# Substitutions in a nanobody against a Devosia UbiC-associated domain

The target is a UbiC transcription regulator-associated domain-containing protein from Devosia.

Target sequence: MPSFKIIDLRSGIIEPEVHTEARSPEMAAEQALGLKLVRAGNPRNLVCRVYWQEATNTNMVRLYSKSEHPR

Starting nanobody, numbered sequentially: QVQLVETGGGLVQAGGSLRLSCAASGNIFNIFVMGWYRQAPGKQRELVAAIYNADITDYADSVQGRFTISRDNAKNAVYLQMNSLTPEDTAVYFCNARQNDPGNPARVYPYWGQGTQVTVSS

This is the structural model for those sequences.
Amino acid sequence: MPSFKIIDLRSGIIEPEVHTEARSPEMAAEQALGLKLVRAGNPRNLVCRVYWQEATNTNMVRLYSKSEHPR
Amino acid sequence: QVQLVETGGGLVQAGGSLRLSCAASGNIFNIFVMGWYRQAPGKQRELVAAIYNADITDYADSVQGRFTISRDNAKNAVYLQMNSLTPEDTAVYFCNARQNDPGNPARVYPYWGQGTQVTVSS
Repeated sequence: MPSFKIIDLRSGIIEPEVHTEARSPEMAAEQALGLKLVRAGNPRNLVCRVYWQEATNTNMVRLYSKSEHPR
Repeated sequence: QVQLVETGGGLVQAGGSLRLSCAASGNIFNIFVMGWYRQAPGKQRELVAAIYNADITDYADSVQGRFTISRDNAKNAVYLQMNSLTPEDTAVYFCNARQNDPGNPARVYPYWGQGTQVTVSS
């Protein structure tokens, strides 16, 4: 399984580096943070960035909380 | 409101060991990370160790291999086993926990303990 680094963007403290193996960036973040996350959303719902390596490339996605109850 | 209570600090000789404990109580919904930060006099607070869901851990480079973090989810507790202590480990150690807001998952609530002194003499 690929290894992912998750950076939680919601707190103002020194963040730990979170590394975990998963099938996808969404699953990696869910394992660590306990939230179902998606790749698209409003900036106010941004939760984390997830990084992983493929060959020589560093990939990154932003993950957002689901907006089931908008506010 | 969540309260964090730390125990296990004290005075120890270099090369010795201590075990810190921290238990959370109060309005607990979804604590997804617990950990330890430390602050020595005149220095900034720094991460020591953290443990996430699925036992995902992170350690500061300076403590890797000497300190072990663990948790007991049933007790909402976190433990730090500190071995091979040196005077450079002298600091106030703070427990930290964070939980997701159940009504707004883009929000997180951080909580801090009062701190426990660890002093390592040469």

All structures and effects on binding here are computed predictions, not measurements.

## F32L

Binder F32, in CDR1, rests against target L33. Is F32L worth synthesizing if we want tighter binding?

No, it is predicted to bind far worse. The nanobody cannot be placed reliably, so we can only suspect that leucine fails to replace the broad aromatic ring. The starting nanobody remains the parent sequence.

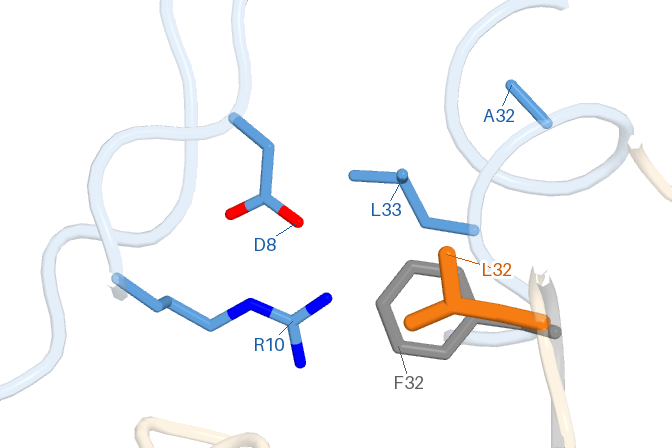
F32L near target R10 and L33, with the old side chain gray, the new one orange and target residues blue. The close-ups each come from a single predicted structure, whose polar contacts are dashed; the text follows the consensus of the predictions, so the two can differ.

## A106Q

In CDR3, binder A106 touches target N45. If we swap in A106Q, does the binder hold on any differently?

Yes, it is predicted to hold on better. Glutamine keeps that contact and adds hydrogen bonds to the target's N45 backbone and S65, so its longer, polar side chain probably suits these loops. A106Q enters the parent sequence.

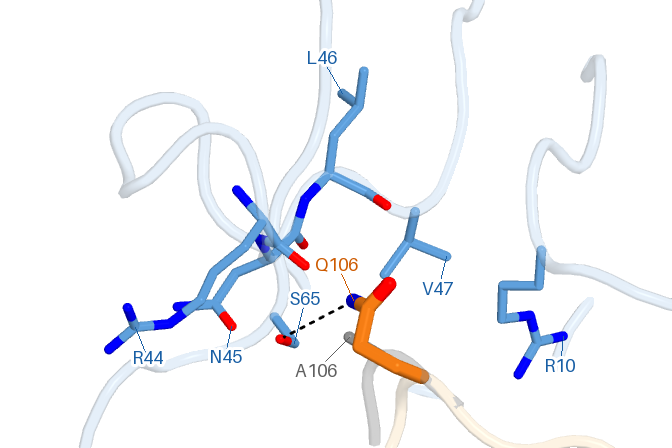
A106Q beside target N45, L46 and S65.

## F32Y + D58V + Q106V

Binder F32 meets target L33, D58 in CDR2 grazes target E17, and Q106 bonds to target N45 and S65. Is binding impaired by F32Y + D58V + Q106V?

Not at all; predicted binding is enhanced, and all three substitutions are carried forward. Y32 keeps target L33 and adds a hydrogen bond to target R10. V58 makes no lasting contact, and V106 touches target N45 without glutamine's hydrogen bonds. The new hydroxyl may help, as may removing a negative charge near target E15 and E17, but we cannot separate their contributions.

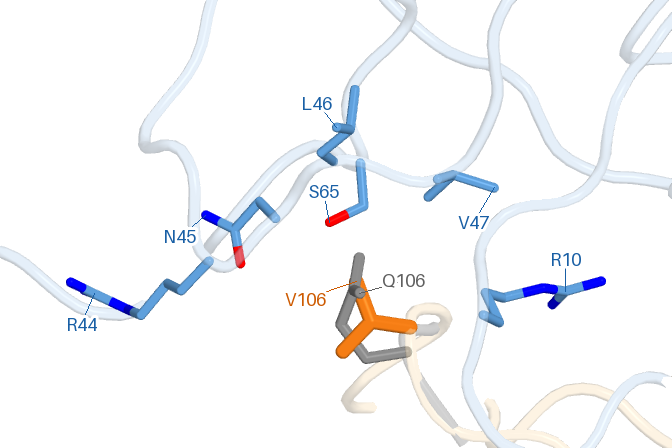
Q106V beside target N45, L46 and S65.

## V58K

Binder V58 has no steady partner on the target. Does V58K render the binder less effective?

No, the prediction makes it more effective, and K58 joins the parent sequence. Lysine forms a salt bridge with target E15 and hydrogen bonds to the backbone of target E15 and E17. Its reach and positive charge likely complement this acidic stretch.

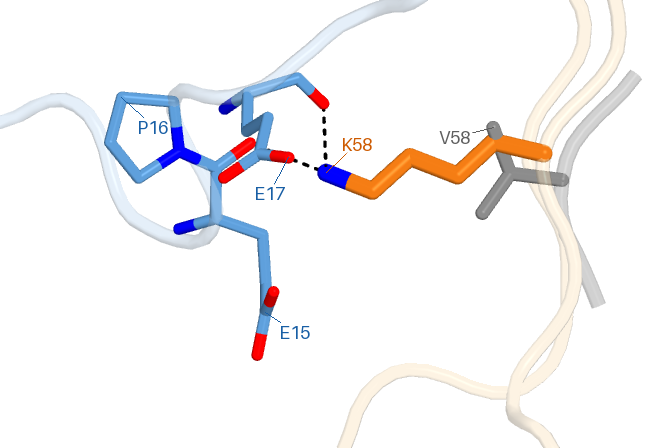
V58K alongside target E15, P16 and E17.

## N53P

Binder N53, in CDR2, only brushes target Q31 through G34. Does binding rise after N53P?

No, predicted binding falls steeply, and no dependable complex emerges. Proline restricts the backbone and lacks an amide hydrogen, so it may distort the loop that presents binder Y52 and I56. We keep N53.

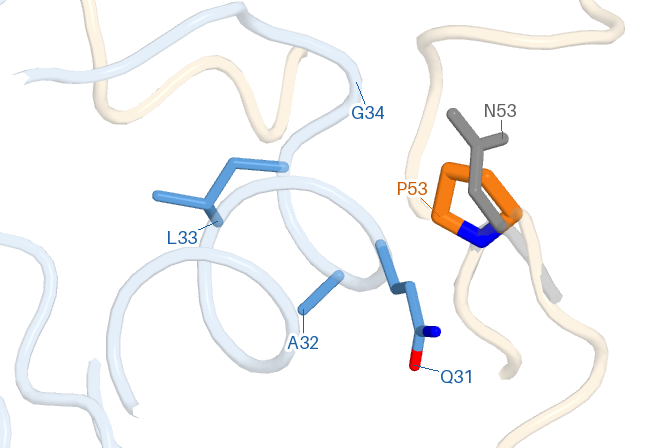
N53P laid onto the parent's pose, near target Q31 through G34.

## N53Y + I56R + N100M

Binder N53 skims target Q31 through G34, while nearby I56 lies against target T20, Q31 and A32. In CDR3, N100 hydrogen bonds to the target's R10 and L33 backbone and touches its L35. Does N53Y + I56R + N100M favor or disfavor binding?

It strongly disfavors binding in the model, so the parent sequence stands. There is no trustworthy pose to inspect. Added bulk, a charge replacing a hydrophobic contact, or lost hydrogen bonds could each be responsible.

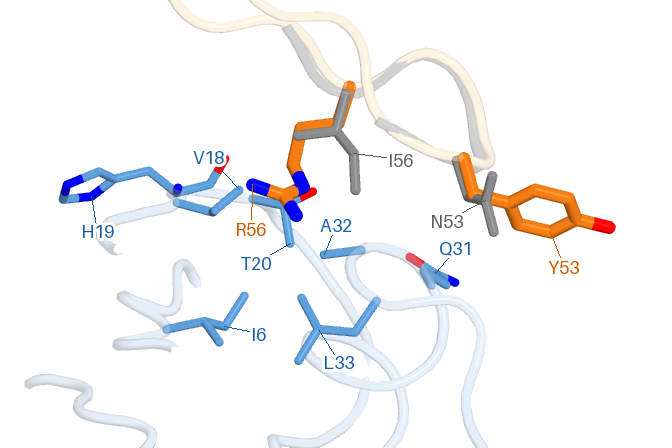
I56R + N53Y laid onto the parent's pose, near target T20, Q31 and A32.

## N100A

Binder N100 links target R10, L33 and L35. Would N100A be worth making for a tighter grip?

No, it is expected to bind far worse. Alanine only grazes target R10, losing both hydrogen bonds and the contact with target L35. Since this substitution comes alone, it suggests that asparagine's amide anchors the interface. N100 stays.

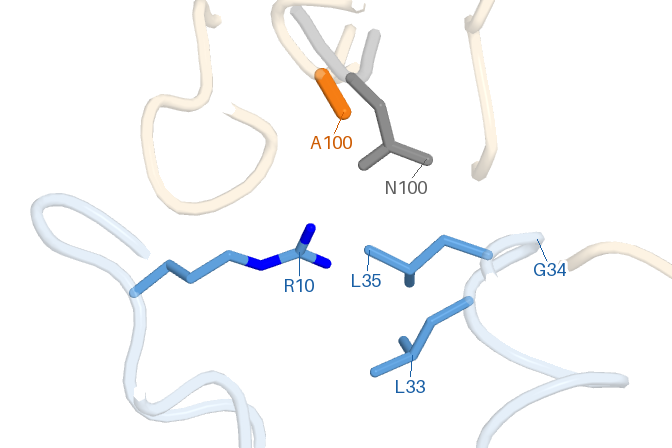
N100A among target R10, L33 and L35.

## N100Q

Consider again binder N100 and its bonds to target R10 and L33. With N100Q swapped in, does the hold change?

Not really; the computed hold is about the same, and we retain N100. Glutamine makes both hydrogen bonds and still touches target L35. Set beside alanine, this suggests that the amide matters more than its exact reach.

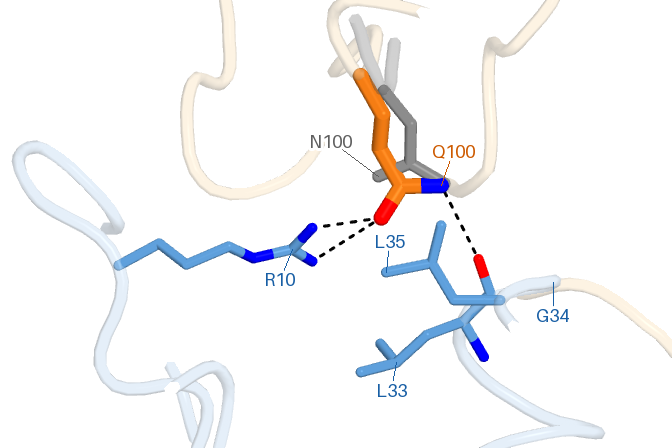
N100Q among target R10, L33 and L35.

## D55N + N100Q + V106Q

Binder D55, in CDR2, has no steady contact, N100 bonds to target R10 and L33, and V106 leans on target N45. Does D55N + N100Q + V106Q impair binding?

No, predicted binding is preserved, and the parent sequence is unchanged. N55 finds no partner, Q100 maintains the amide's bonds, and Q106 bonds to the backbone of target N45 and L46. Meanwhile, binder K58 loses its salt bridge to target E15. Gains and losses may cancel, so extra hydrogen bonds need not improve a design.

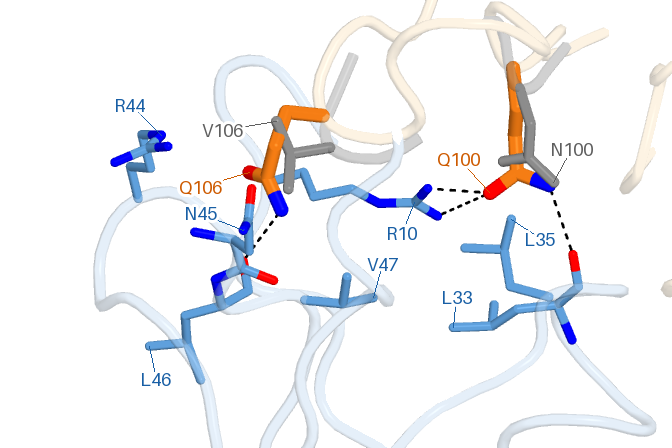
V106Q + N100Q with target R10, L33, N45 and L46.

## P110D

Binder P110, in CDR3, makes no persistent contact with the target. Does P110D make the binder less effective?

No, it is modelled as about equally effective, and we keep proline. Aspartate only skims target G12 and I14, neither of which offers a complementary charge, so there is probably little to gain.

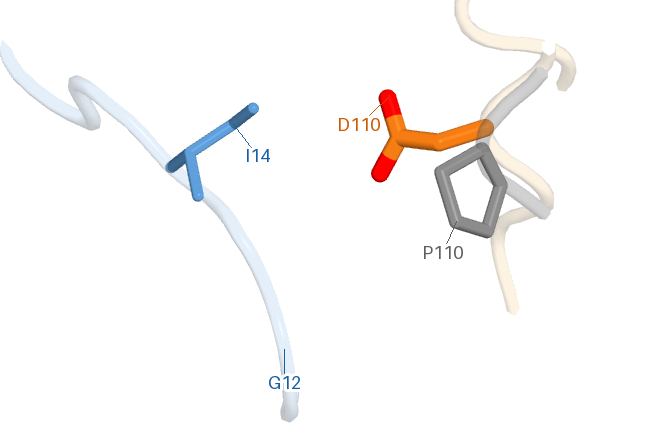
P110D near target G12 and I14.

## G103Y

Binder G103, also in CDR3, lightly touches target H69. Will binding rise with G103Y?

No, it stays flat in the prediction, and glycine remains. Tyrosine makes only glancing contact with target S67, H69 and P70, apparently burying too little of its ring to matter.

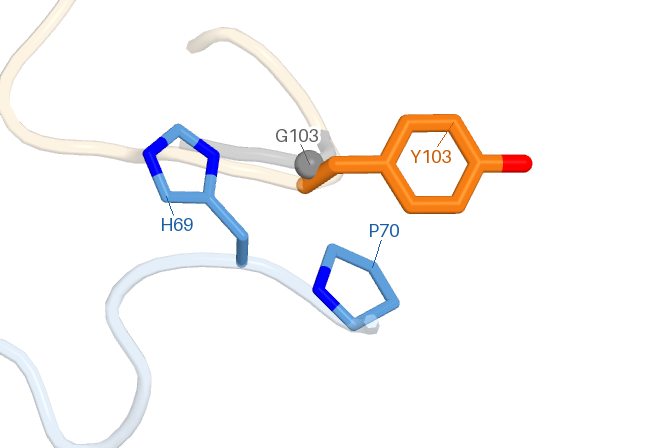
G103Y near target H69 and P70.

## Y52W

In CDR2, binder Y52 sits against target V18 and A32. Does Y52W favor binding or work against it?

It is predicted to do neither, so Y52 stays. Tryptophan covers the same nonpolar residues, suggesting that either ring serves this patch and extra size adds little.

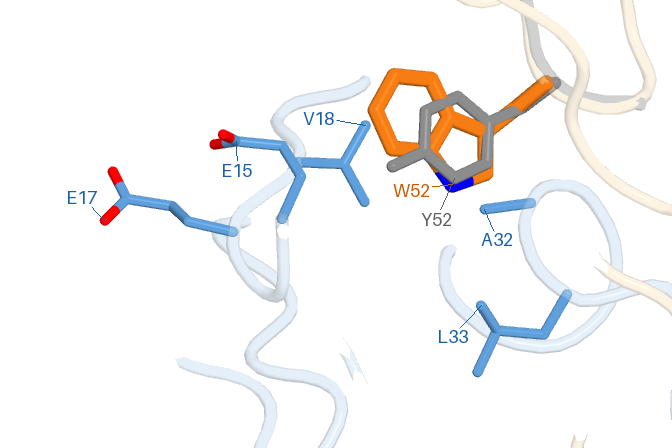
Y52W beside target V18, A32 and L33.

## K58G

Binder K58 pairs with the charge of target E15 and bonds to the backbone of target E15 and E17. Should we synthesize K58G for tighter binding?

No, it is predicted to bind worse, and we keep lysine. Glycine merely brushes target P16 through V18, and nearby framework contacts rearrange. Both glycine and valine trail lysine here, which supports a role for its long, charged side chain.

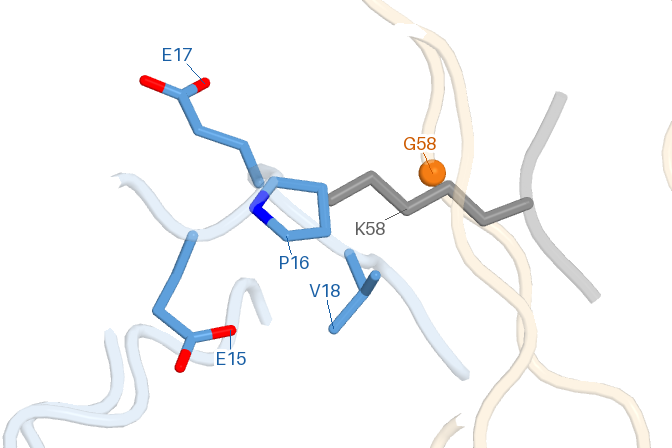
K58G alongside target E15 through V18.

## N53P + N100Q + V106Q

Binder N53 grazes target Q31 through G34, N100 bonds to target R10 and L33, and V106 touches target N45. If we introduce N53P + N100Q + V106Q, does the binder hold on differently?

Yes, its predicted hold is far weaker, and the design is set aside. The nanobody adopts another pose, with P53 lacking steady contact, Q100 brushing target P16, and Q106 bonding backbone to backbone with target E17. Proline is the likeliest cause, since it was damaging alone and both glutamines were tolerated together alongside D55N.

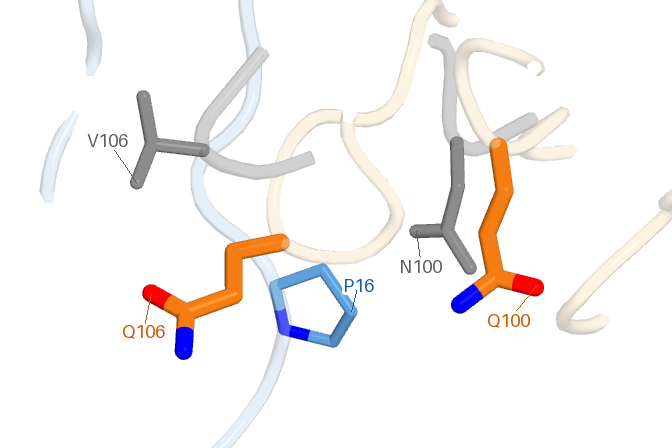
V106Q + N100Q near target P16, with the parent binder laid onto the variant's pose.

## N100M + P105Y + V108Y

In CDR3, binder N100 bonds to target R10 and L33. P105 touches target L35 and S65 while its backbone bonds to target R10, and V108 rests on target R10 and I13. Does binding suffer with N100M + P105Y + V108Y?

Yes, predicted binding is severely impaired, and we keep the parent sequence. With no reliable pose, contacts cannot tell us why. Methionine lacks the amide, and two tyrosines might crowd target R10, but no substitution can be singled out.

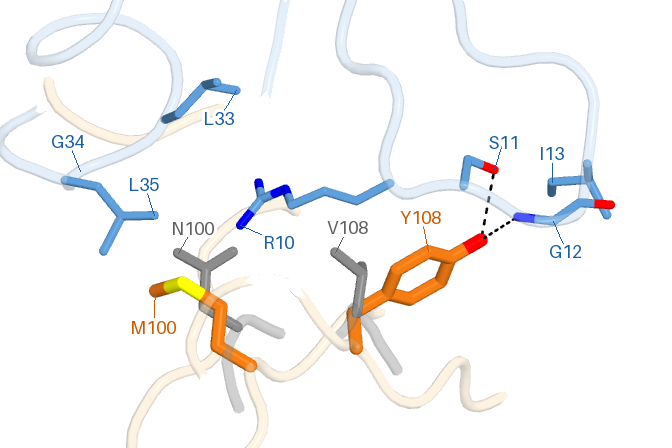
V108Y + N100M laid onto the parent's pose, near target R10, I13 and L35.

## N104W

Binder N104, in CDR3, has no consistent target partner. Does N104W leave the binder less effective?

No, it is expected to be about as effective, and N104 is retained. Tryptophan hydrogen bonds to target N45 and lies against target E68, H69 and P70, while binder P105 loses touch with target S65. The contacts do not clearly explain why the added surface brings no gain.

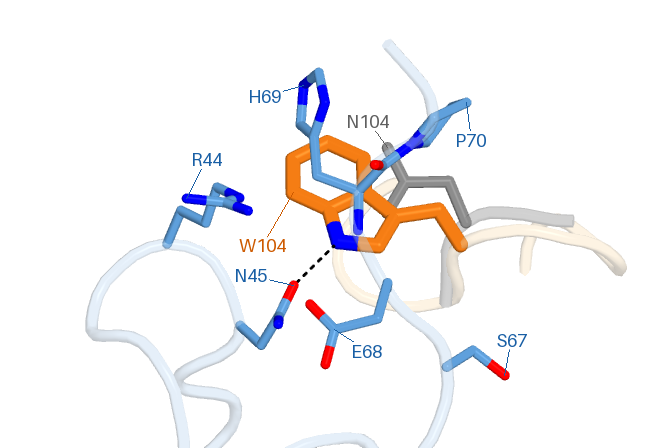
N104W with target N45, E68, H69 and P70.

## F32Y + D58K + A106V

The best design carries these three substitutions relative to the start. It is predicted to bind far better than the starting nanobody, with a confidently modelled interface.

Final sequence: QVQLVETGGGLVQAGGSLRLSCAASGNIFNIYVMGWYRQAPGKQRELVAAIYNADITKYADSVQGRFTISRDNAKNAVYLQMNSLTPEDTAVYFCNARQNDPGNPVRVYPYWGQGTQVTVSS

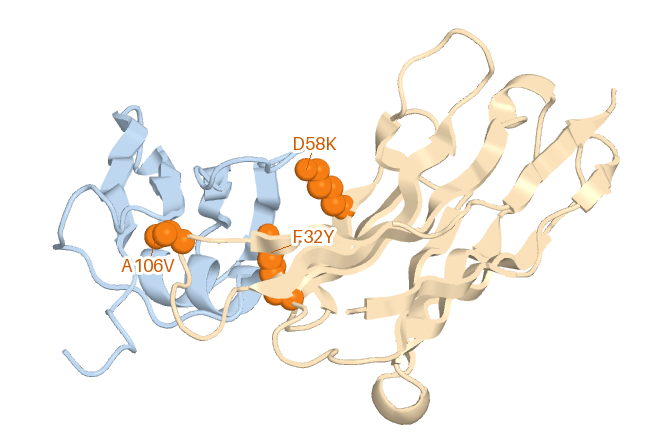
The final complex, with the target pale blue, the binder pale orange and the side chains of F32Y + D58K + A106V as orange spheres.

So what does this target want from a binder? Around target R10, L33 and L35, the predictions favor an amide at binder position 100, either asparagine or glutamine, and an aromatic ring at 32, where the final tyrosine also hydrogen bonds to target D8 and R10. Facing target E15 and E17, they favor lysine at binder position 58.

Nonpolar contacts complete the modelled interface. Tyrosine or tryptophan at binder position 52 covers target V18 and A32, supported by binder I56, P105 and V108 and framework Y37, L47 and W112. Binder position 106 accommodates valine or glutamine, while the substitutions tried at 103, 104 and 110 make little difference.

The predictions argue against leucine at binder position 32, proline at 53, glycine at 58 and alanine at 100, and against combining loss of that amide with bulkier residues at 53 and 56 or at 105 and 108.